Antibody Fv variants against a penicillinase repressor

The target is the penicillinase repressor from Lachnospiraceae: MKKLTKKQVEIMKIFWASEHPLAASDILKLDESMNINTIRASIQSLLKADYIEVAGIEHRGNVLARTYTSKIKIEEYIISNFAGINNKISKKSLVTQFIKNEEDEEVINELEQELKHRKEILAKKRDN

The starting Fv, with heavy (HC) and light (LC) chains each numbered sequentially: VH: QVQLQQWGAGLLKPSETLSLTCAVYGGSFFAYYYSWIRQPPGKGLEWIGEIINEEGTNYNPSLKSRVTMSVDTSKNQFSLKVSSVTAADTAVYFCARAPLDEVGLDVWGKGTTVTVSS VL: QSVLTQPPSASGTPGQRVSISCSGSSSNIGALSVWWYQQLPGTAPKLLIFDNNQRPSGVPDRFSGSKSGTSASLAISGLRSEDEADYYCAALDSSTLHTVFGTGTKVTVL

This is the structural model for those sequences.
């Protein structure tokens, strides 16, 4: 997964926090300290990285604007980039520590089902 | 003012590949969707597709199997290729653009006539 | 629908009002906005009306647009000889975001 610049991460955080698709002008309203041309350039880079997609068309003032939404979850980005940044921390060790500290049984049950599903996928790859 | 200048081969034989290029002058290349539109002689406009980057293309389904668009950001250019041409591909081809945060093609090239011989 | 339907021609004398219809579907005109382009002979299309009824700077107010249901209309009041051109409606398809053009209308000034 491609590592984002500091500004691109800031814009992805806005997408990840939003309940709705966003136009470039919406991002500017949410952080008026940003430059609209920087927002536009970041949207183009995020589309190229396949981190966002066009979600629809909506009015913004006197224009009909494209809106965008995230294709990836923040968790997926953090996990991918964490592993790439620190080679001495294993994914196994990190995940094991989170599981050991998790107190919500529903979260543990969901993780168990995901592991079962993943094992079935890997078993099918071996048989083919 | 912003201008789109376009060029490419104007006369093709059947089965050849049409290749057209459009360059942006007098303004920014970045943060726009770039489109190609064609107009057969005496007929209406047909949208071919749009590109913002090669991973962000949207093609007319009737042409999708034969169409490829690309961008060259180092030259401020975008291009169209149409493979396996026939006489039905004879048309004037226009490049055009819209800002990524707006809809509507407001800057157009002057057109390139492409003729496919029979 | 891969095309919006317009009458092939329309005509009027100078000073008259000419209207051009544009028929689409619930997935394009019915869901989203309509644009109109003017194409003078031998030239590229020029944006005439955007967002159903808005005029860009430099477009005279005798050009007007409207939309109702799955149809749109362009009206030219006070028809002039320089209005002789081909006129195209356009819309986006709401599901694919493809641009769909109308079949075009040739306006003749008699």
């Amino acid at each position: 997964m491609k590592k984002l610049t500091k500004k691109q991460v800031e814009i992805m955080k806005i997408f990840w926090a939003s309940e709705h698709p966003l136009a470039a002008s919406d991002i500017l309203k949410l952080d008026e300290s940003m430059n609209i041309n920087t927002i536009r350039a970041s949207i183009q880079s995020l589309l190229k990285a396949d981190y966002i997609e066009v979600a629809g068309i909506e009015h913004r003032g006197n224009v009909l604007a494209r809106t965008y939404t995230s294709k990836i979850k923040i968790e997926e980005y953090i996990i991918s980039n964490f592993a790439g940044i620190n080679n001495k921390i294993s994914k196994k060790s990190l995940v094991t520590q989170f599981i050991k500290n998790e107190e919500d049984e529903e979260v543990i049950n969901e993780l168990e089902q995901e592991l079962k599903h993943r094992k079935e996928i890997l078993a099918k790859k071996r048989d083919n | 003012q912003v201008q789109l200048q376009q060029w490419g081969a104007g006369l093709l034989k059947p089965s050849e590949t049409l290749s057209l290029t459009c360059a942006v002058y007098g303004g920014s290349f970045f943060a726009y969707y770039y489109s190609w539109i064609r107009q057969p002689p005496g007929k209406g406009l047909e949208w071919i597709g749009e590109i913002i980057n090669e991973e962000g293309t949207n093609y007319n389904p009737s042409l999708k199997s034969r169409v490829t668009m690309s961008v060259d950001t180092s030259k401020n250019q975008f291009s169209l290729k149409v493979s396996s041409v026939t006489a039905a591909d004879t048309a004037v081809y226009f490049c055009a653009r819209a800002p990524l945060d707006e809809v509507g093609l407001d800057v157009w090239g002057k057109g390139t006539t492409v003729t496919v011989s029979s | 629908q891969s095309v919006l339907t317009q009458p092939p021609s329309a005509s009027g004398t100078p000073g008259q009002r000419v209207s051009i219809s544009c028929s689409g579907s619930s997935s394009n005109i019915g869901a989203l906005s309509v644009w109109w382009y003017q194409q003078l002979p031998g030239t590229a299309p020029k944006l005439l009306i955007f967002d159903n009824n808005q005029r860009p700077s430099g477009v005279p107010d005798r050009f007007s647009g409207s939309k109702s249901g799955t149809s749109a209309s362009l009206a030219i009041s006070g028809l002039r000889s320089e209005d002789e051109a081909d006129y195209y409606c356009a819309a986006l398809d709401s599901s694919t975001l493809h641009t769909v053009f109308g079949t075009g209308t040739k306006v003749t000034v008699l």

Every structure and outcome here is predicted by computation, and none is measured.

1. With glutamine in place of HC Tyr33 (CDR-H1) and tryptophan in place of HC Ala98 (CDR-H3), the candidate scores below the starting design, which remains the parent sequence. The tyrosine rests against target Arg66 and the alanine grazes it, but the variant cannot be placed reliably on the target. Either the lost ring or the added bulk could be responsible.

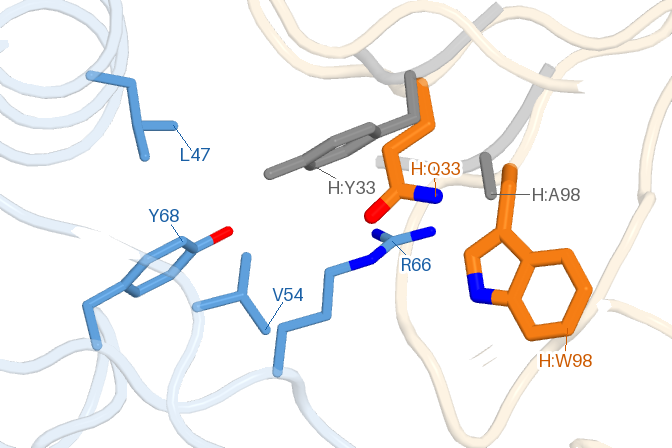
Glutamine in place of HC Tyr33 and tryptophan in place of HC Ala98, overlaid on the parent pose, with old side chains gray, new ones orange, and target Leu47, Val54, Arg66 and Tyr68 blue. Here and below, any dashes link polar atoms that lie close in one sampled model; the text counts only contacts that most of the models share.

2. Glycine in place of HC Ala98, together with serine in place of LC Asp51 (CDR-L2), is expected to hurt. In the parent sequence, the alanine lies beside target Arg66 and the aspartate hydrogen-bonds to target His59. Glycine might loosen CDR-H3, but no dependable binding geometry emerges, so the contacts cannot identify the cause.

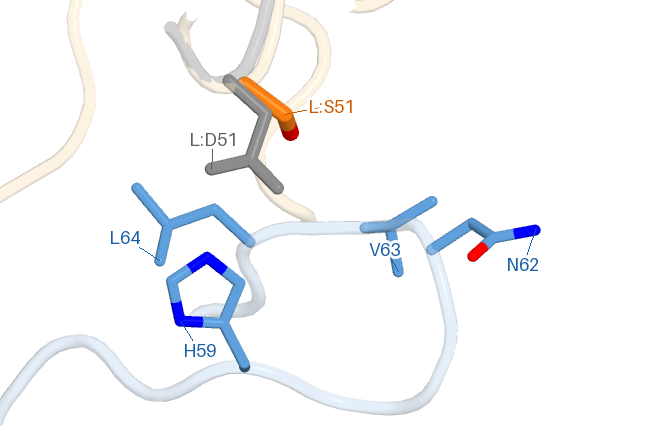
Serine in place of LC Asp51, overlaid on the parent pose beside target His59, Asn62, Val63 and Leu64.

3. Leucine in place of HC Phe30 (CDR-H1) scores about level with the parent sequence. Phenylalanine only brushes target Gln44, whereas leucine sits against it. Closer nonpolar contact with this polar helix residue apparently adds little, and the replacement is not kept.

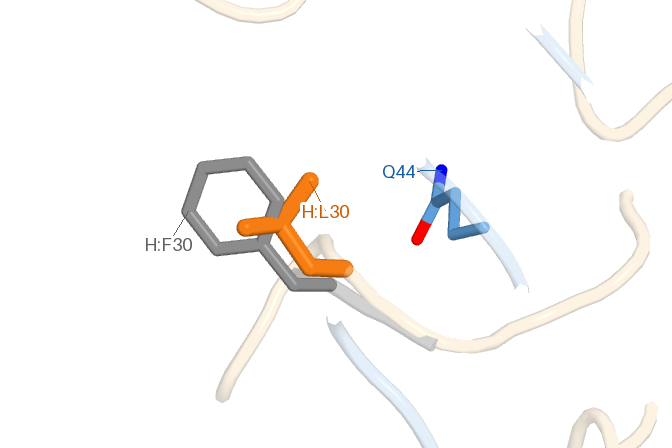
Leucine in place of HC Phe30, with target Gln44.

4. Asparagine in place of HC Gly56 (CDR-H2) and methionine in place of HC Glu102 (CDR-H3) give a large predicted gain. Glycine has no consistent target contact, while asparagine reaches target Leu47. Methionine preserves the glutamate's contact with target Val63 and its backbone hydrogen bond to target Arg66, and an uncharged side chain plausibly suits the valine better. Neither replacement can be credited alone, and both enter the parent sequence.

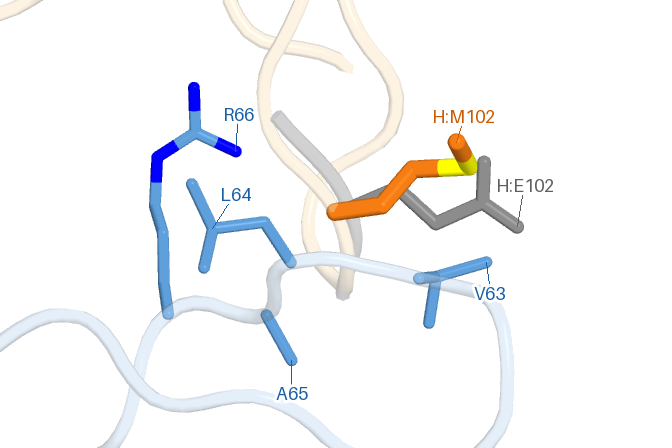
Methionine in place of HC Glu102, with target Val63, Leu64, Ala65 and Arg66.

5. Glutamate in place of HC Gly104 (CDR-H3) is predicted to destabilize the complex. The glycine makes no lasting contact, and the glutamate only skims target Leu64. HC Pro99 loses its backbone hydrogen bond to target Arg66, HC Leu100 trades target Gln44 for Arg40, and LC Asp51 picks up target Asn62. These shifts suggest that glycine permits a loop shape that glutamate disturbs.

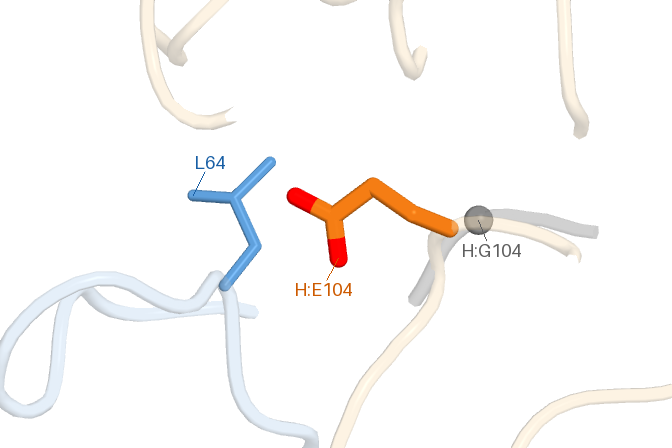
Glutamate in place of HC Gly104, with target Leu64.

6. With isoleucine in place of both LC Leu32 and LC Ser33 (CDR-L1), the Fv is less likely to bind, by the model. LC Ile33 settles against target His59 and Leu64, which serine hardly reaches, and HC Leu100 gains contact with target Arg40. However, LC Ile32 loses the leucine's contact with target Ile57. That loss may outweigh the additions, or adjacent beta-branched residues may strain the loop.

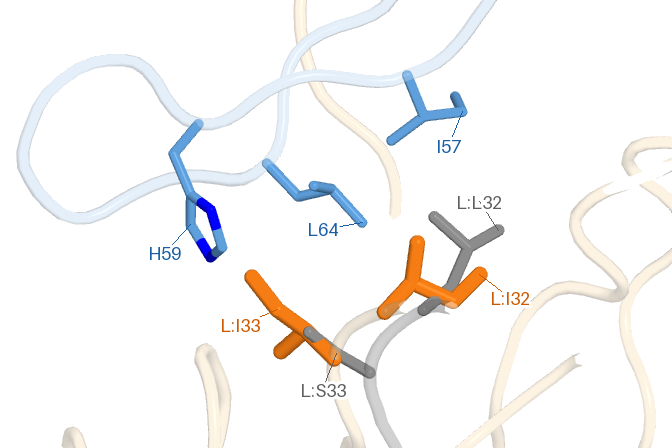
Isoleucine in place of LC Leu32 and LC Ser33, with target Ile57, His59 and Leu64.

7. Valine in place of HC Tyr33 produces a large predicted loss. Tyrosine lies against target Arg66, and with valine the model finds no convincing arrangement of the complex. An aromatic ring offers arginine a broad, electron-rich face that a short aliphatic side chain probably cannot match. Losing that ring could also account for candidate 1.

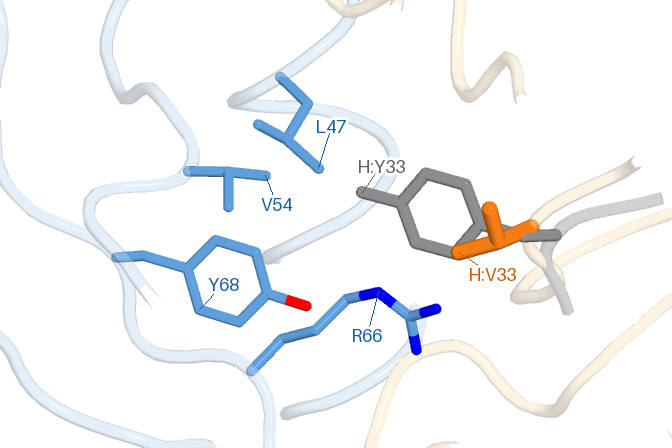
Valine in place of HC Tyr33, with target Leu47, Val54, Arg66 and Tyr68.

8. Alanine in place of LC Leu92 (CDR-L3) is expected to help, and it joins the parent sequence. Leucine presses against target Ile57, which alanine scarcely reaches. Meanwhile, LC Asp51 gives up its hydrogen bond to target His59 and contacts target Asn62. The contacts do not readily explain the gain, though relief of crowding around target Ile57 is one possibility.

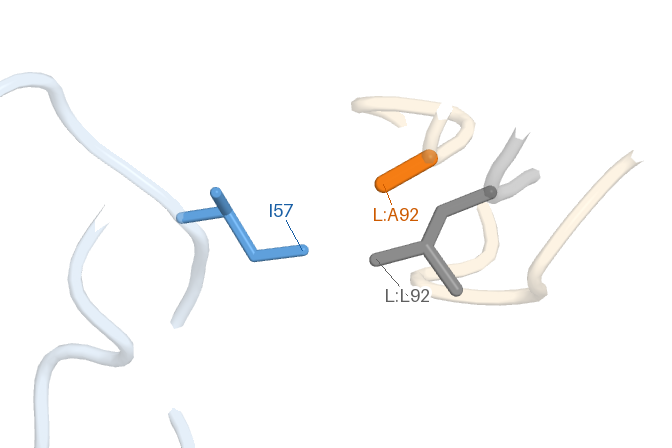
Alanine in place of LC Leu92, with target Ile57.

9. Isoleucine in place of HC Asn56 scores far below the parent sequence. Both side chains lie against target Leu47, but in the current parent the asparagine also hydrogen-bonds to that residue's backbone. Isoleucine's side chain cannot do this, which likely explains the drop, despite a new contact between HC Asp101 and target Ala24. A position facing a hydrophobic residue can still need a polar group.

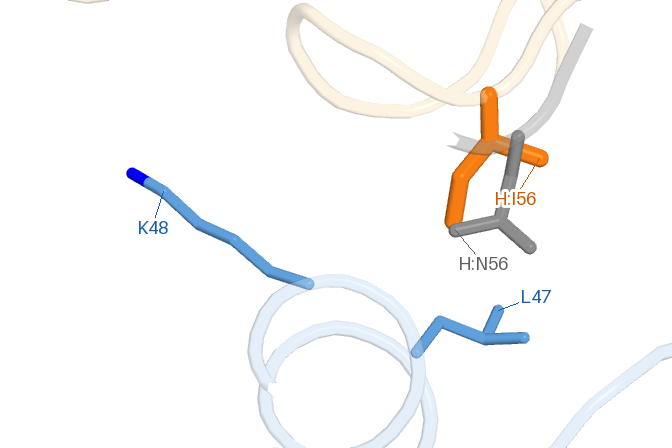
Isoleucine in place of HC Asn56, with target Leu47 and Lys48.

10. Aspartate in place of HC Ala98 is predicted to stabilize the complex and is carried forward. A marginal contact with target Arg66 becomes a salt bridge, alongside the one from HC Glu50. The added charge pairing seems to more than repay the loss of the backbone hydrogen bond between HC Met102 and the same arginine.

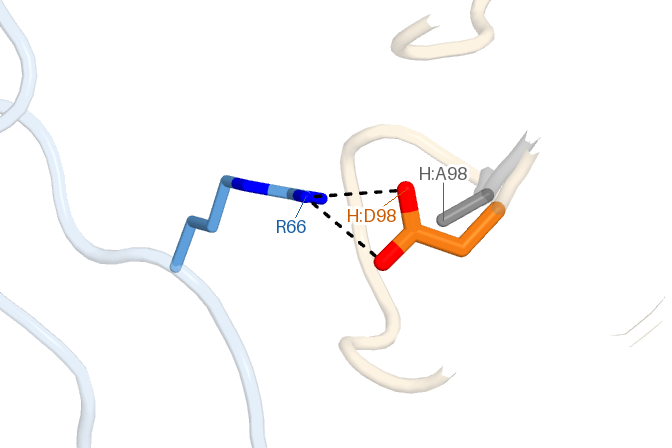
Aspartate in place of HC Ala98, with target Arg66.

11. Serine in place of HC Tyr33, combined with aspartate in place of LC Leu97 (CDR-L3), makes the Fv far less likely to bind, by the model. The tyrosine covers target Arg66 and the leucine spans target Val54, Gly56 and Ile57, but the variant has no trustworthy placement. Removing the ring and putting a charge against a nonpolar patch could both contribute.

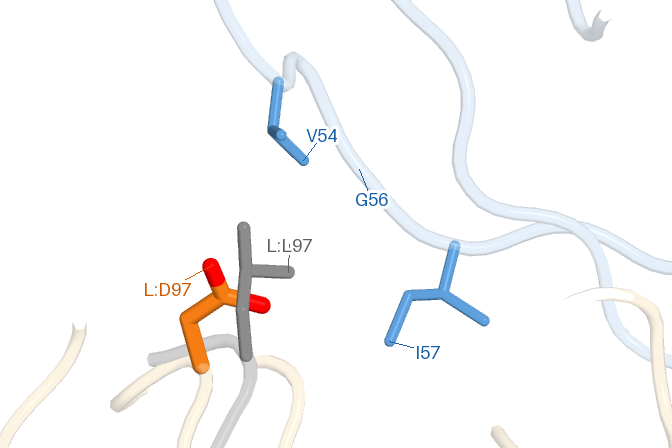
Aspartate in place of LC Leu97, overlaid on the parent pose beside target Val54, Gly56 and Ile57.

12. Leucine in place of HC Phe30 and tyrosine in place of LC Leu97 leave the prediction essentially unchanged. Here HC Leu30, like phenylalanine, only grazes target Gln44. The tyrosine retains contact with target Val54, Gly56 and Ile57 and hydrogen-bonds to the backbone of target Ala55, while LC Asp51 regains its bond to target His59. The new bonds may merely offset the cost of shedding water, and neither replacement is kept.

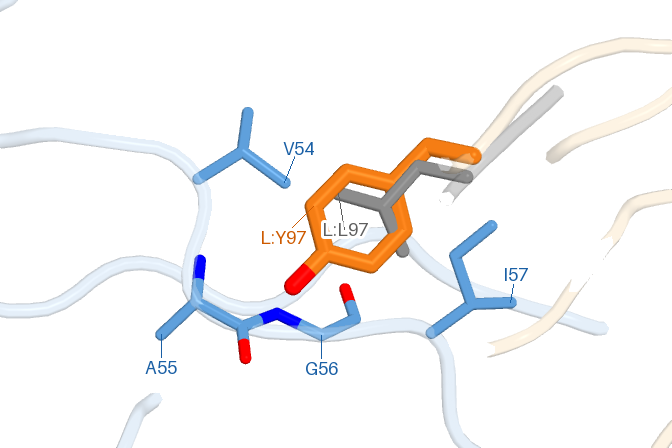
Tyrosine in place of LC Leu97, with target Val54, Ala55, Gly56 and Ile57.

13. Phenylalanine in place of HC Leu100 (CDR-H3) is expected to hurt badly. Leucine fits against target Arg40, Ile43 and Gln44 and makes a backbone hydrogen bond to target Tyr68. Phenylalanine touches target Arg40, Ile43 and Tyr68, but loses the glutamine contact and the hydrogen bond, perhaps because its ring displaces the loop. Elsewhere, HC Val103 reaches target Ala65 and LC Asp51 bonds to target His59, evidently without compensating.

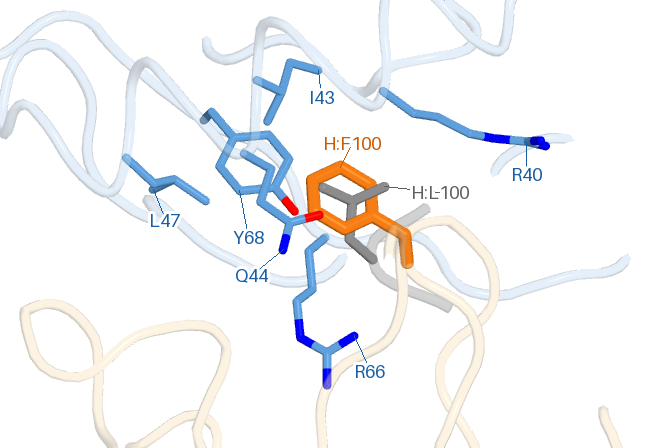
Phenylalanine in place of HC Leu100, with target Arg40, Ile43, Gln44, Leu47, Arg66 and Tyr68.

14. Arginine in place of both HC Asp98 and LC Asp51 brings a large predicted loss. In the parent sequence, the former makes a salt bridge to target Arg66 and the latter touches target Asn62. The variant yields no reliable complex. Repulsion between HC Arg98 and target Arg66 is a reasonable suspect, although the LC replacement may matter too.

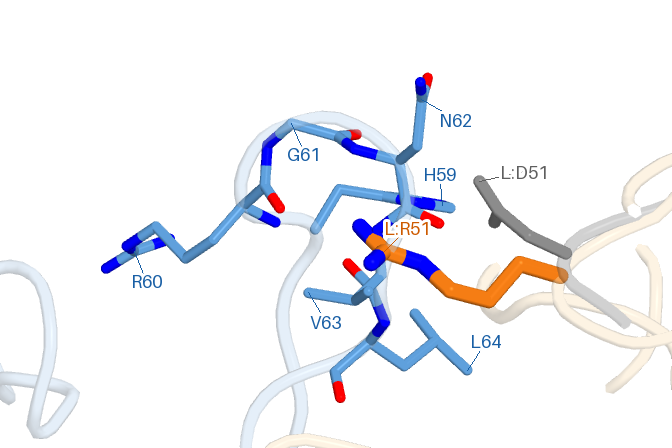
Arginine in place of LC Asp51, overlaid on the parent pose beside target His59 through Leu64.

The best design overall is candidate 10, which scores far above the start and has a confidently predicted interface. It carries asparagine in place of HC Gly56, aspartate in place of HC Ala98, methionine in place of HC Glu102 and alanine in place of LC Leu92.

Its sequence is: VH: QVQLQQWGAGLLKPSETLSLTCAVYGGSFFAYYYSWIRQPPGKGLEWIGEIINEENTNYNPSLKSRVTMSVDTSKNQFSLKVSSVTAADTAVYFCARDPLDMVGLDVWGKGTTVTVSS VL: QSVLTQPPSASGTPGQRVSISCSGSSSNIGALSVWWYQQLPGTAPKLLIFDNNQRPSGVPDRFSGSKSGTSASLAISGLRSEDEADYYCAAADSSTLHTVFGTGTKVTVL

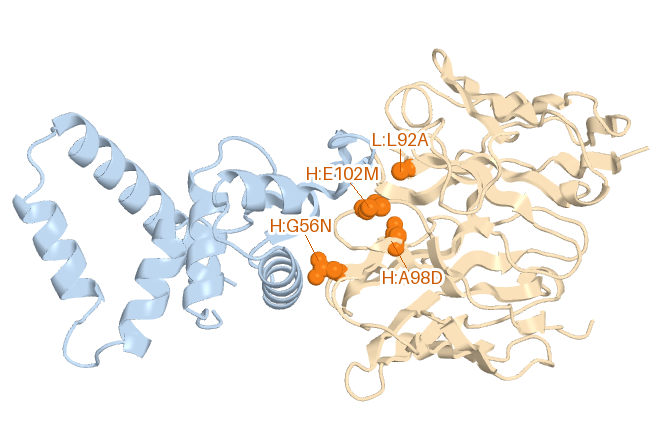
The whole final complex, with the target pale blue, the Fv pale orange and side chains that differ from the start as orange spheres.

The predictions favor a binder that surrounds target Arg66 with an aromatic ring at HC 33 and acidic side chains at HC 50 and HC 98. Along the target helix, they prefer leucine to phenylalanine at HC 100, and a side chain at HC 56 that can hydrogen-bond to the backbone of target Leu47. HC Asp101 and HC Glu55 pair with target Arg40 and Lys48, respectively, although they, like HC Glu50, are never varied.

The target's strands mostly meet nonpolar partners. HC Met102 covers target Val63, LC Leu97 spans target Val54, Gly56 and Ile57, and LC Leu32, LC Trp35 and HC Val103 gather around target Leu64, the valine also pairing with it backbone to backbone. Tyrosine appears tolerated at LC 97, while small residues are favored at LC 92 and HC 104.

The predictions argue against shrinking HC Tyr33, enlarging HC Leu100, making HC Asn56 nonpolar or putting glutamate at HC 104. Less certainly, since the evidence comes from paired replacements, they also disfavor bulk or positive charge at HC 98, an acid at LC 97, and adjacent isoleucines at LC 32 and LC 33.